# An antibody Fv against an Opitutaceae Hpt domain

The starting design was an antibody Fv set against a largely helical surface of an Hpt domain-containing protein from Opitutaceae. All structures and binding effects described here were predicted, and none was measured.

Target sequence: MDTSPSNPPNLALAQLMDVVGPESTRDLVSTYLKEFDGLIRTMAGGDREAQHRATHALKSSSRHMGLLTLSGRLQALESRLLTPGGQITAQDLAAVTEEFNRASKPLRTFVHTGG

Starting design: VH: EVQLVESGGGLVQPDGSLRLSCAVSGYTDYIGSYSNWIRQTPGKGLEWVASVSDSGYTEYNPSVKGRITISRDGSKNTFYLQMNSLRAEDTAVYYCAKSYPSGSLFGFDVWGQGTLVTVSS VL: DIQLTQSPSSLSASVGDRVTITCRASKSLNEIRKLFFNWYQQKPGRAPKLLIYAASNLQSGVPSRFSGSGSGTDFTLTISSLQPEDFATYYCQQRYRNLRTFGQGTKVEIK

Folding the sequences together gives this model.
């Protein structure tokens, strides 16, 4: 039984934890993990404004979580949505989801071992 | 786009109780946020009171801990401030506010218009 | 605890003037902590409105004449050419740990 705070899985989360403490950091990570699928479904929808808002939100949150590769992919998709005729494809969403599944594993460990 | 409306303020006697409500309307794509209460008096200015995250994690200003409780209903559209054992120094305009990860993260991105609480005998 | 002290407490200025408001933190804010340093505008009888977040980022819908800068203990809000709608009280704010704290405010008045 480990009652010590979990080590943050990356520099961004270590810095965030220094500012706001371990409980607030775990709460943000938990919420990010929980809300990911819903934002992806919104990005897959037909409403361009909603797609852009979801892409922007996921990009910002991924950066706060220290998932910089994922945030970079989302920035490219956000830029594409701002271009006339630009579209998010099923292949784009699959690539985002695959990166999330890989990159989020240390985050899931962080949330569960720190609880 | 997002709008907040406070209700429940009014006159209350010392040691009394009051519950404030904040109704949230408008569209948002991401709900990983904090719901907040801030109060304002001429003497103390703006003072953060309490925050609750979408998952129910709460934080309180030590000045109000033990007397004041922030909570949410089961939806994402309403949150509350329960105030007990009220004192004269709790007299203030109370604002609700939302914080967003795509904005300030932990500042106060959108505010309601405020509701006055007056504690007097 | 980090205390925020604004200066001046009030000032009088004319439309078109350049206005600078400072906020001093009682402890130095490193490059990471300043990411949670914000500025608000409040007009009489109204709620505060976020102007600047993360020390220097302009909130959507805020005119470009507003800017923020600073590091360490000293932060500034600048209005490059004061407009009639800018007469208000301005507050700085920061978060460290579980505390969110505000400066005492700076009132900007006509003349």
């Amino acid at each position: 039984m480990d009652t010590s705070p979990s080590n943050p899985p990356n520099l961004a989360l270590a810095q965030l934890m220094d500012v706001v403490g371990p409980e607030s950091t775990r709460d943000l990570v938990s919420t990010y993990l929980k809300e990911f699928d819903g934002l992806i479904r919104t990005m897959a929808g037909g409403d361009r404004e909603a797609q852009h808002r979801a892409t922007h939100a996921l990009k910002s949150s991924s950066r706060h979580m220290g998932l910089l590769t994922l945030s970079g992919r989302l920035q490219a998709l956000e830029s594409r949505l701002l271009t006339p005729g630009g579209q998010i494809t099923a292949q784009d969403l699959a690539a985002v989801t695959e990166e999330f599944n890989r990159a989020s594993k240390p985050l899931r460990t962080f949330v569960h071992t720190g609880g | 786009e997002v709008q907040l409306v406070e209700s429940g303020g009014g006159l209350v006697q010392p040691d009394g109780s009051l519950r404030l409500s904040c109704a949230v309307s408008g569209y948002t794509d991401y709900i990983g946020s904090y719901s907040n209460w801030i109060r304002q008096t001429p003497g103390k200015g703006l003072e953060w009171v309490a925050s609750v995250s979408d998952s129910g994690y709460t934080e309180y200003n030590p000045s109000v801990k033990g007397r004041i409780t922030i909570s949410r209903d089961g939806s994402k559209n309403t949150f509350y401030l329960q105030m007990n054992s009220l004192r004269a120094e709790d007299t203030a305009v109370y604002y609700c506010a939302k914080s967003y990860p795509s904005g300030s993260l932990f500042g106060f991105d959108v505010w309601g218009q405020g509701t006055l609480v007056t504690v007097s005998s | 605890d980090i205390q925020l002290t604004q200066s001046p407490s009030s000032l009088s200025a004319s439309v078109g003037d350049r206005v600078t408001i400072t906020c001093r933190a009682s402890k130095s804010l490193n490059e990471i902590r300043k990411l949670f340093f914000n500025w608000y505008q409040q007009k009489p009888g109204r709620a505060p409105k976020l102007l600047i977040y993360a020390a220097s980022n302009l909130q959507s819908g805020v005119p470009s004449r507003f800017s923020g800068s600073g590091s360490g203990t000293d932060f500034t809000l600048t209005i490059s050419s004061l407009q009639p709608e800018d007469f208000a009280t301005y507050y700085c704010q920061q978060r460290y740990r579980n505390l969110r704290t505000f400066g005492q405010g700076t009132k900007v008045e006509i003349k």

Numbering runs sequentially along each chain. Binder residues are marked VH or VL, and unmarked residues belong to the target.

The VL loops lay over the stretch from Gln15 to Val20. The first two VH loops reached Glu23, Ser24 and Asp27 on one helix and extended to Leu39 and Arg53, while CDR-H3 met Val20, Leu28 and His64. Each step mutated the parent sequence, meaning the best design so far, and was compared with it.

## CDR-H3 and the surrounding loops

Step 1 made VH S102R, replacing a CDR-H3 serine that only grazed His56 and Ser60. The mutation was predicted to be very harmful and was discarded. The arginine lay against Thr31 and formed a salt bridge with Glu35, but the pose shifted, and VH Leu105 lost His64 while VH Phe106 lost Val20. The new charge pair probably came at the expense of better packing.

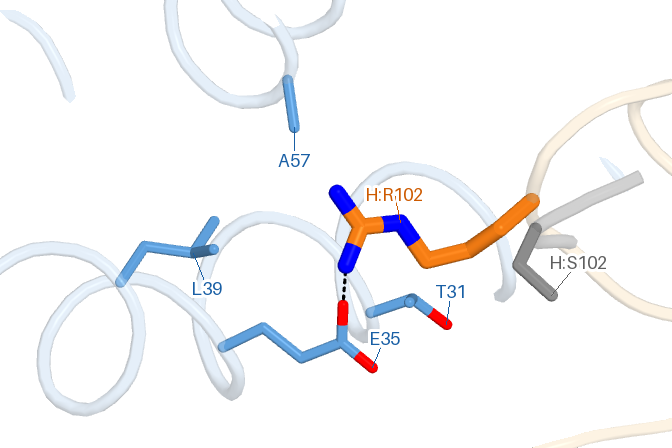
VH S102R near Thr31 and Glu35, with the old binder laid onto the new pose, the old side chain gray, the new one orange and target residues blue. In every panel, a dashed line is a polar contact in that particular model; some don't hold up in repeat predictions, and the text doesn't count them.

Step 2 combined VH Y27E, VH S55N and VL R97Y. VH Tyr27 had rested on Arg53, VH Ser55 had hydrogen-bonded to Asp27, and VL Arg97 had bonded to the backbone of Met17 and Val19. The set was predicted to be severely harmful. No reliable pose emerged, so the damage could not be traced to any one mutation.

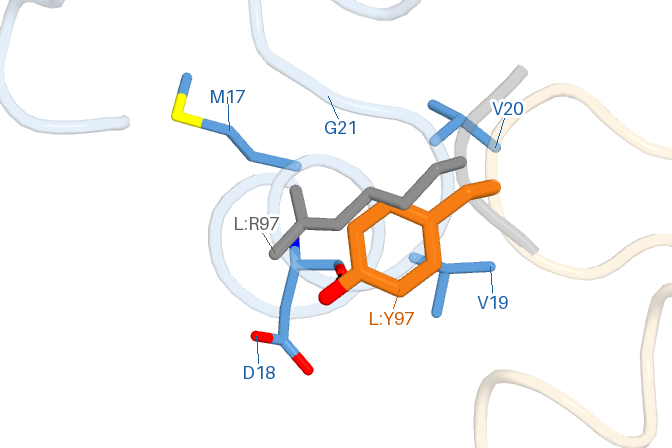
VL R97Y beside the stretch from Met17 to Gly21.

Step 3 paired VL R95W, at an arginine lying against Val20, with VL R97V, at the arginine bonded to Met17 and Val19. This too was predicted to be very harmful, and the Fv could not be placed with confidence. Removing two positive charges from CDR-L3 while adding a bulky ring may have been more than the loop could accommodate.

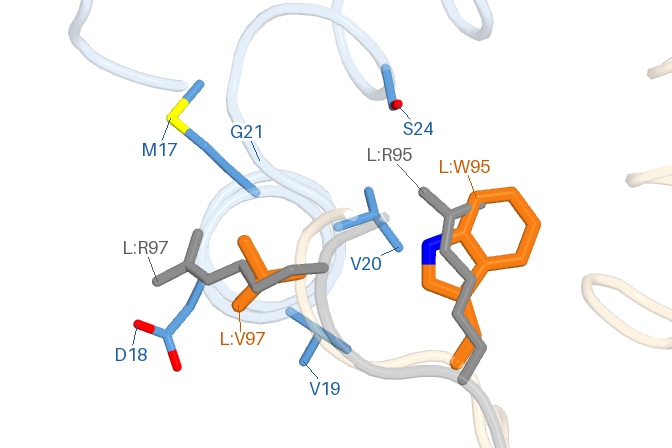
VL R95W and R97V near Val19, Val20 and Ser24.

In step 4, VH Y30W, S102G and L105F replaced a tyrosine on Leu39, the serine near His56 and Ser60, and a leucine on His64. Together they were predicted to be harmful. The tryptophan met Ala57 instead, the glycine remained marginal, and the phenylalanine touched both Leu16 and His64. VL Tyr96 lost Val19, so the larger rings may have disturbed the fit elsewhere.

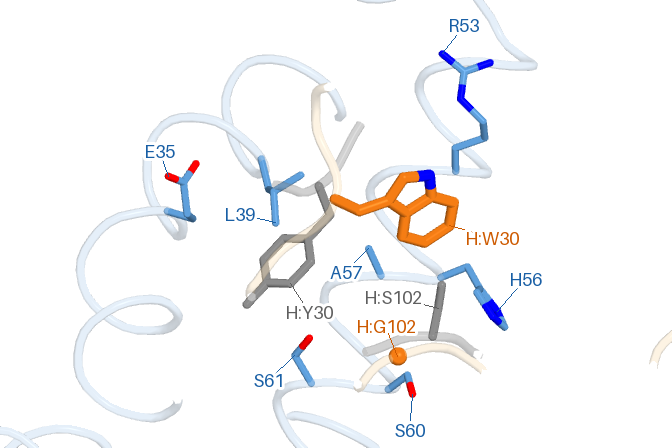
VH Y30W and S102G among Leu39, His56, Ala57 and Ser60.

Step 5 introduced VH S55T, VL F36G and VL R97V. The serine had bonded to Asp27, the phenylalanine had covered Leu16 and Val19, and the arginine had held the backbone of Met17 and Val19. The combination was predicted to be harmful, and the starting design remained the parent sequence. Threonine kept the Asp27 bond and valine the Val19 backbone bond, but glycine scarcely reached Val19. Losing a ring from this hydrophobic patch was a plausible cause, although VH Phe106 and VL Leu35 made new contacts there.

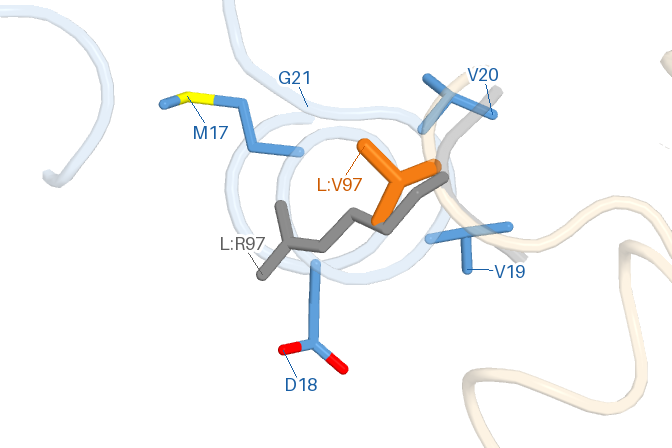
VL R97V alongside Met17, Asp18 and Val19.

## Around Asp27 and Leu28

Step 6 made VH Y34R, at a tyrosine hydrogen-bonded to Ser24, and VL I32V, at an isoleucine touching Gln15. The pair was predicted to be helpful, and both entered the parent sequence. The arginine formed a salt bridge with Asp27, while the valine kept the Gln15 contact. Charge pairing may have outweighed the loss of the VH Phe106 contact with Leu28 and the VL Arg97 bond to Met17, though neither mutation was tested alone.

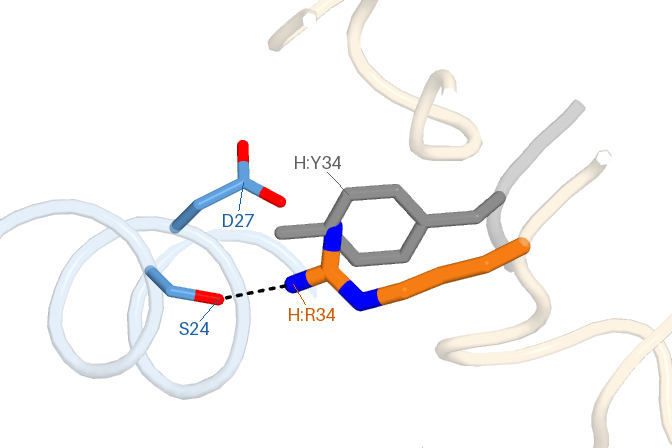
VH Y34R with Ser24 and Asp27.

Step 7 brought together VH D29L, R34S and P101R. By then the aspartate only brushed Ala57, the arginine paired with Asp27, and the proline's backbone bonded to His64. The predicted effect was strongly harmful, with no dependable pose. Removing the salt bridge or freeing the proline-constrained backbone could each have contributed.

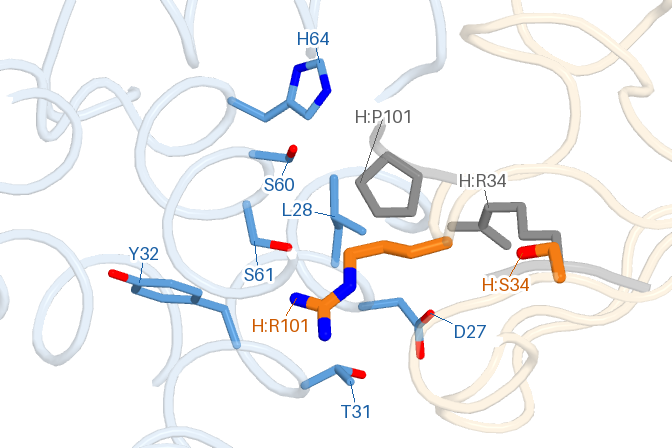
VH P101R and R34S near Asp27, Leu28 and His64, with the variant laid onto the earlier design's pose.

Step 8 tried VH R34Y, P101W and F106M, changing the partner of Asp27, the proline bonded to His64, and a phenylalanine then on Leu16 and Val20. These were predicted to be very harmful. The tryptophan packed widely, against Leu28, Tyr32, Ser61, His64 and Met65. However, the tyrosine offered Asp27 only a hydrogen bond and the methionine found no lasting contact, so one well-packed ring apparently could not offset the losses.

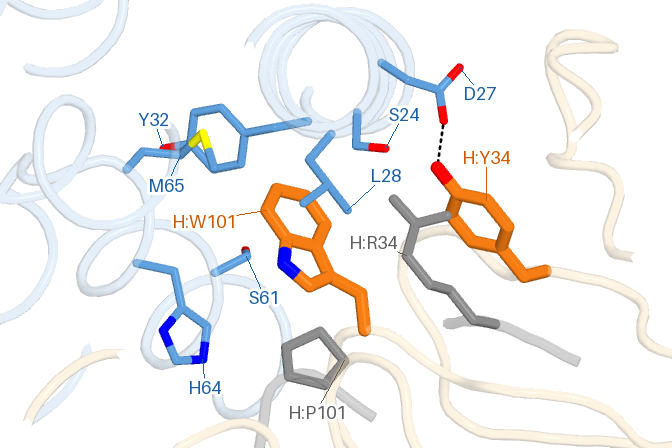
VH P101W and R34Y with Asp27, Leu28, Tyr32, His64 and Met65.

Step 9 made VH S102F alone, at the serine still barely reaching His56 and Ser60. It was predicted to be helpful and was carried forward. The ring settled against Leu28, Ser61, His64 and Met65, and its backbone bonded to Ser60. VH Pro101 gave up its His64 bond but gained Leu28. Phenylalanine probably succeeded by filling a partly hydrophobic pocket that serine left open and that arginine, in step 1, had bypassed for Glu35.

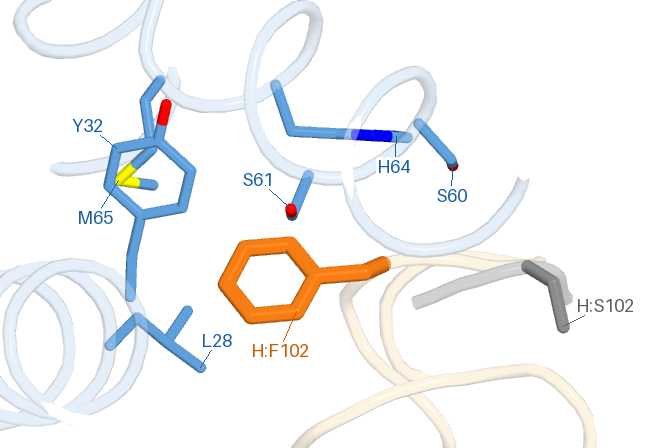
VH S102F among Leu28, Ser61, His64 and Met65, with the old binder laid onto the new pose.

## The CDR-H1 edge and neighboring loops

Step 10 joined VH Y27E to VL Y96F, replacing tyrosines that lay on Arg53 and Val19 respectively. The pair was predicted to be harmful and was dropped. Phenylalanine kept the Val19 contact, but glutamate made no steady contact despite being opposite in charge to Arg53, and VH Ile31 lost Ser61. The lost aromatic packing in VH was the more visible cost, although the missing VL hydroxyl may also have mattered.

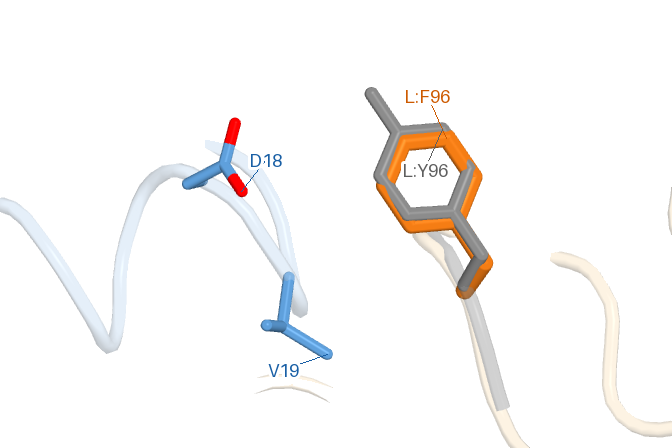
VL Y96F next to Asp18 and Val19.

Step 11 combined VH D29S, VH G103P and VL N98S. The aspartate had been resting on Arg53, the glycine had skimmed His64, and the asparagine had no regular partner. The three were predicted to be helpful and joined the parent sequence. None of the new residues touched the target consistently, but the pose shifted. VH Ile31 left Glu35, Leu39 and Ser61 for a backbone bond to Thr31 and packing on Lys34, and VH Pro101 gained Thr31. The benefit was probably indirect, perhaps through loop shape, and could not be credited to one mutation.

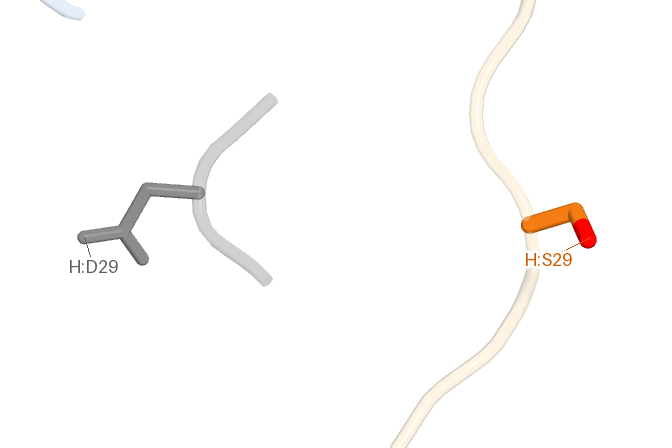
VH D29S, with the old binder laid onto the new pose and no target residue close enough to draw.

Step 12 made VH I31K at the isoleucine now bonded to Thr31 and leaning on Lys34. The change was predicted to be harmless but no real improvement, so isoleucine stayed. Lysine lost the Lys34 packing and kept the backbone bond, which suggested that the main chain mattered more here than the side chain.

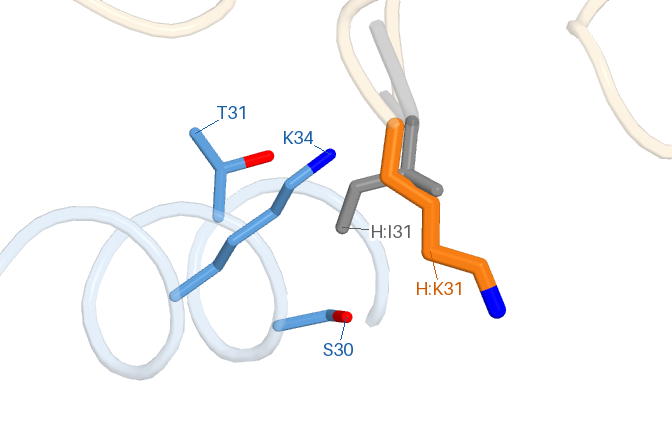
VH I31K beside Ser30, Thr31 and Lys34.

## Around Val19 and Glu23

Step 13 exchanged three aromatic residues through VH F106M, VL F36I and VL Y96K. VH Phe106 had covered Ser24 and Leu28, VL Phe36 had covered Leu16, Val19 and Val20, and VL Tyr96 had covered Val19. The result was predicted to be severely harmful, and no trustworthy pose was found. Stripping all three rings probably removed too much hydrophobic packing at once.

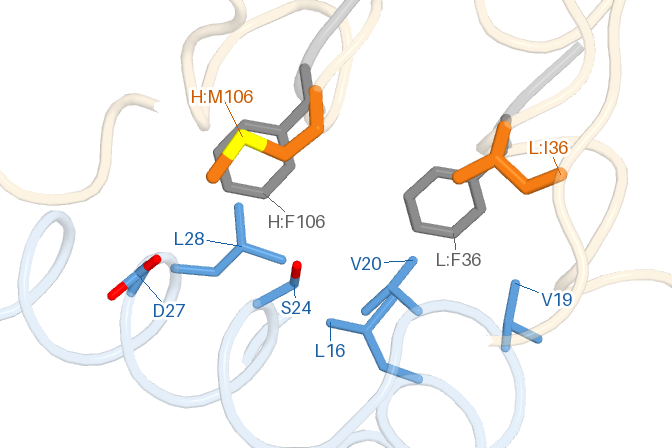
VL F36I and VH F106M with Leu16, Val19, Val20, Ser24 and Leu28.

In step 14, VL L35W enlarged a leucine that lay against His64. The larger residue was predicted to be harmful and was not kept. Tryptophan retained His64 and reached Leu16, but VL Val32 lost Val19, suggesting that the ring displaced part of its own loop.

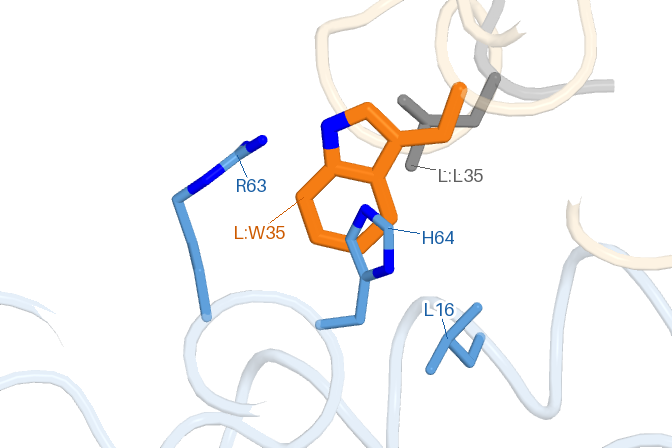
VL L35W near Leu16, Arg63 and His64.

Step 15 made two conservative mutations, VL F36W and R97K. The phenylalanine had packed on Leu16, Val19 and Val20. The arginine now lay against Asp18, formed a salt bridge with it, and bonded to the backbone of Asp18 and Val19. This pair was predicted to be harmful and was set aside. Tryptophan lost Leu16, while lysine kept the backbone bonds but lost the packing and salt bridge with Asp18. At either position, shape may have mattered as much as chemical class.

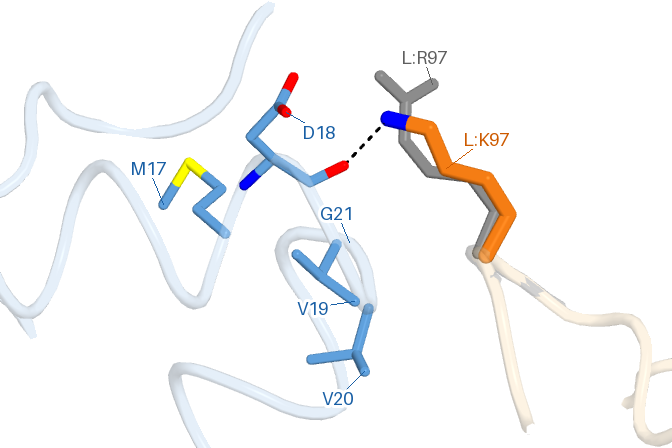
VL R97K with Asp18, Val19 and Val20.

Step 16 made VH Y57N, at a tyrosine touching Glu23. It was predicted to be essentially neutral, and the parent sequence was retained. Asparagine still met Glu23, so a ring seemed unnecessary. VH Arg34 lost its bonds to Ser24 and Asp27, and the contacts did not explain why this cost so little.

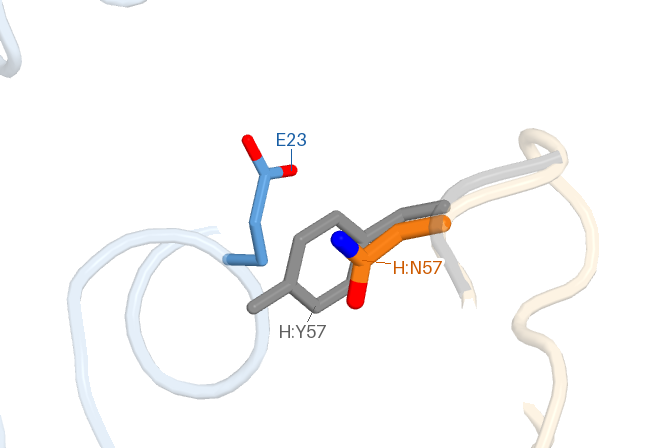
VH Y57N against Glu23.

## The resulting interface

The best design was the one from step 11, carrying VH D29S, Y34R, S102F and G103P with VL I32V and N98S. It was predicted to bind far better than the starting design, and its interface was modelled with confidence.

Final design: VH: EVQLVESGGGLVQPDGSLRLSCAVSGYTSYIGSRSNWIRQTPGKGLEWVASVSDSGYTEYNPSVKGRITISRDGSKNTFYLQMNSLRAEDTAVYYCAKSYPFPSLFGFDVWGQGTLVTVSS VL: DIQLTQSPSSLSASVGDRVTITCRASKSLNEVRKLFFNWYQQKPGRAPKLLIYAASNLQSGVPSRFSGSGSGTDFTLTISSLQPEDFATYYCQQRYRSLRTFGQGTKVEIK

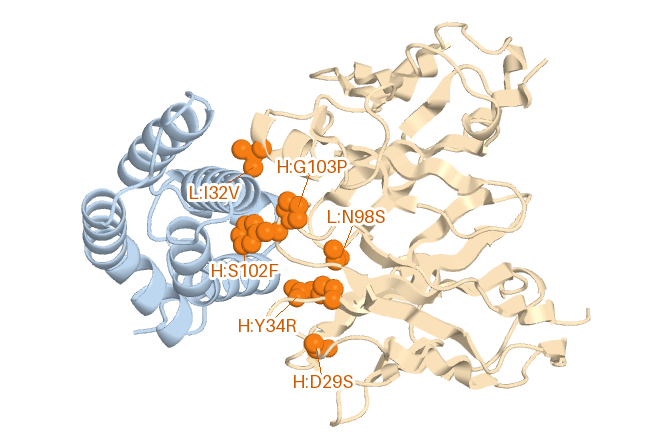
The whole final complex, with the target pale blue, the binder pale orange and the side chains that differ from the start as orange spheres.

The predictions favored close packing on two largely hydrophobic patches. One, formed by Leu28, Thr31, Tyr32, Ser61, His64 and Met65, took VH Phe102, the only gain isolated by a single mutation, with VH Pro101, Leu105 and Phe106 alongside. The other, at Leu16, Val19 and Val20, was covered by VL Phe36, Tyr96 and Val32. Arginines suited the polar borders, with VL Arg97 at Asp18, VL Arg95 at Ser24 and the Val20 backbone, and VH Arg34 at Asp27, although that last salt bridge appeared dispensable in one variant. VH positions 31 and 57 each tolerated a quite different side chain.

The predictions disfavored arginine at VH 102 and tryptophan in place of the leucine at VL 35. With less certainty, because the mutations came in groups, they also argued against replacing VH Pro101, VH Phe106, VL Phe36 or the CDR-L3 arginines. Overall, they favored filling the open pocket with an aromatic ring while preserving the packing around it.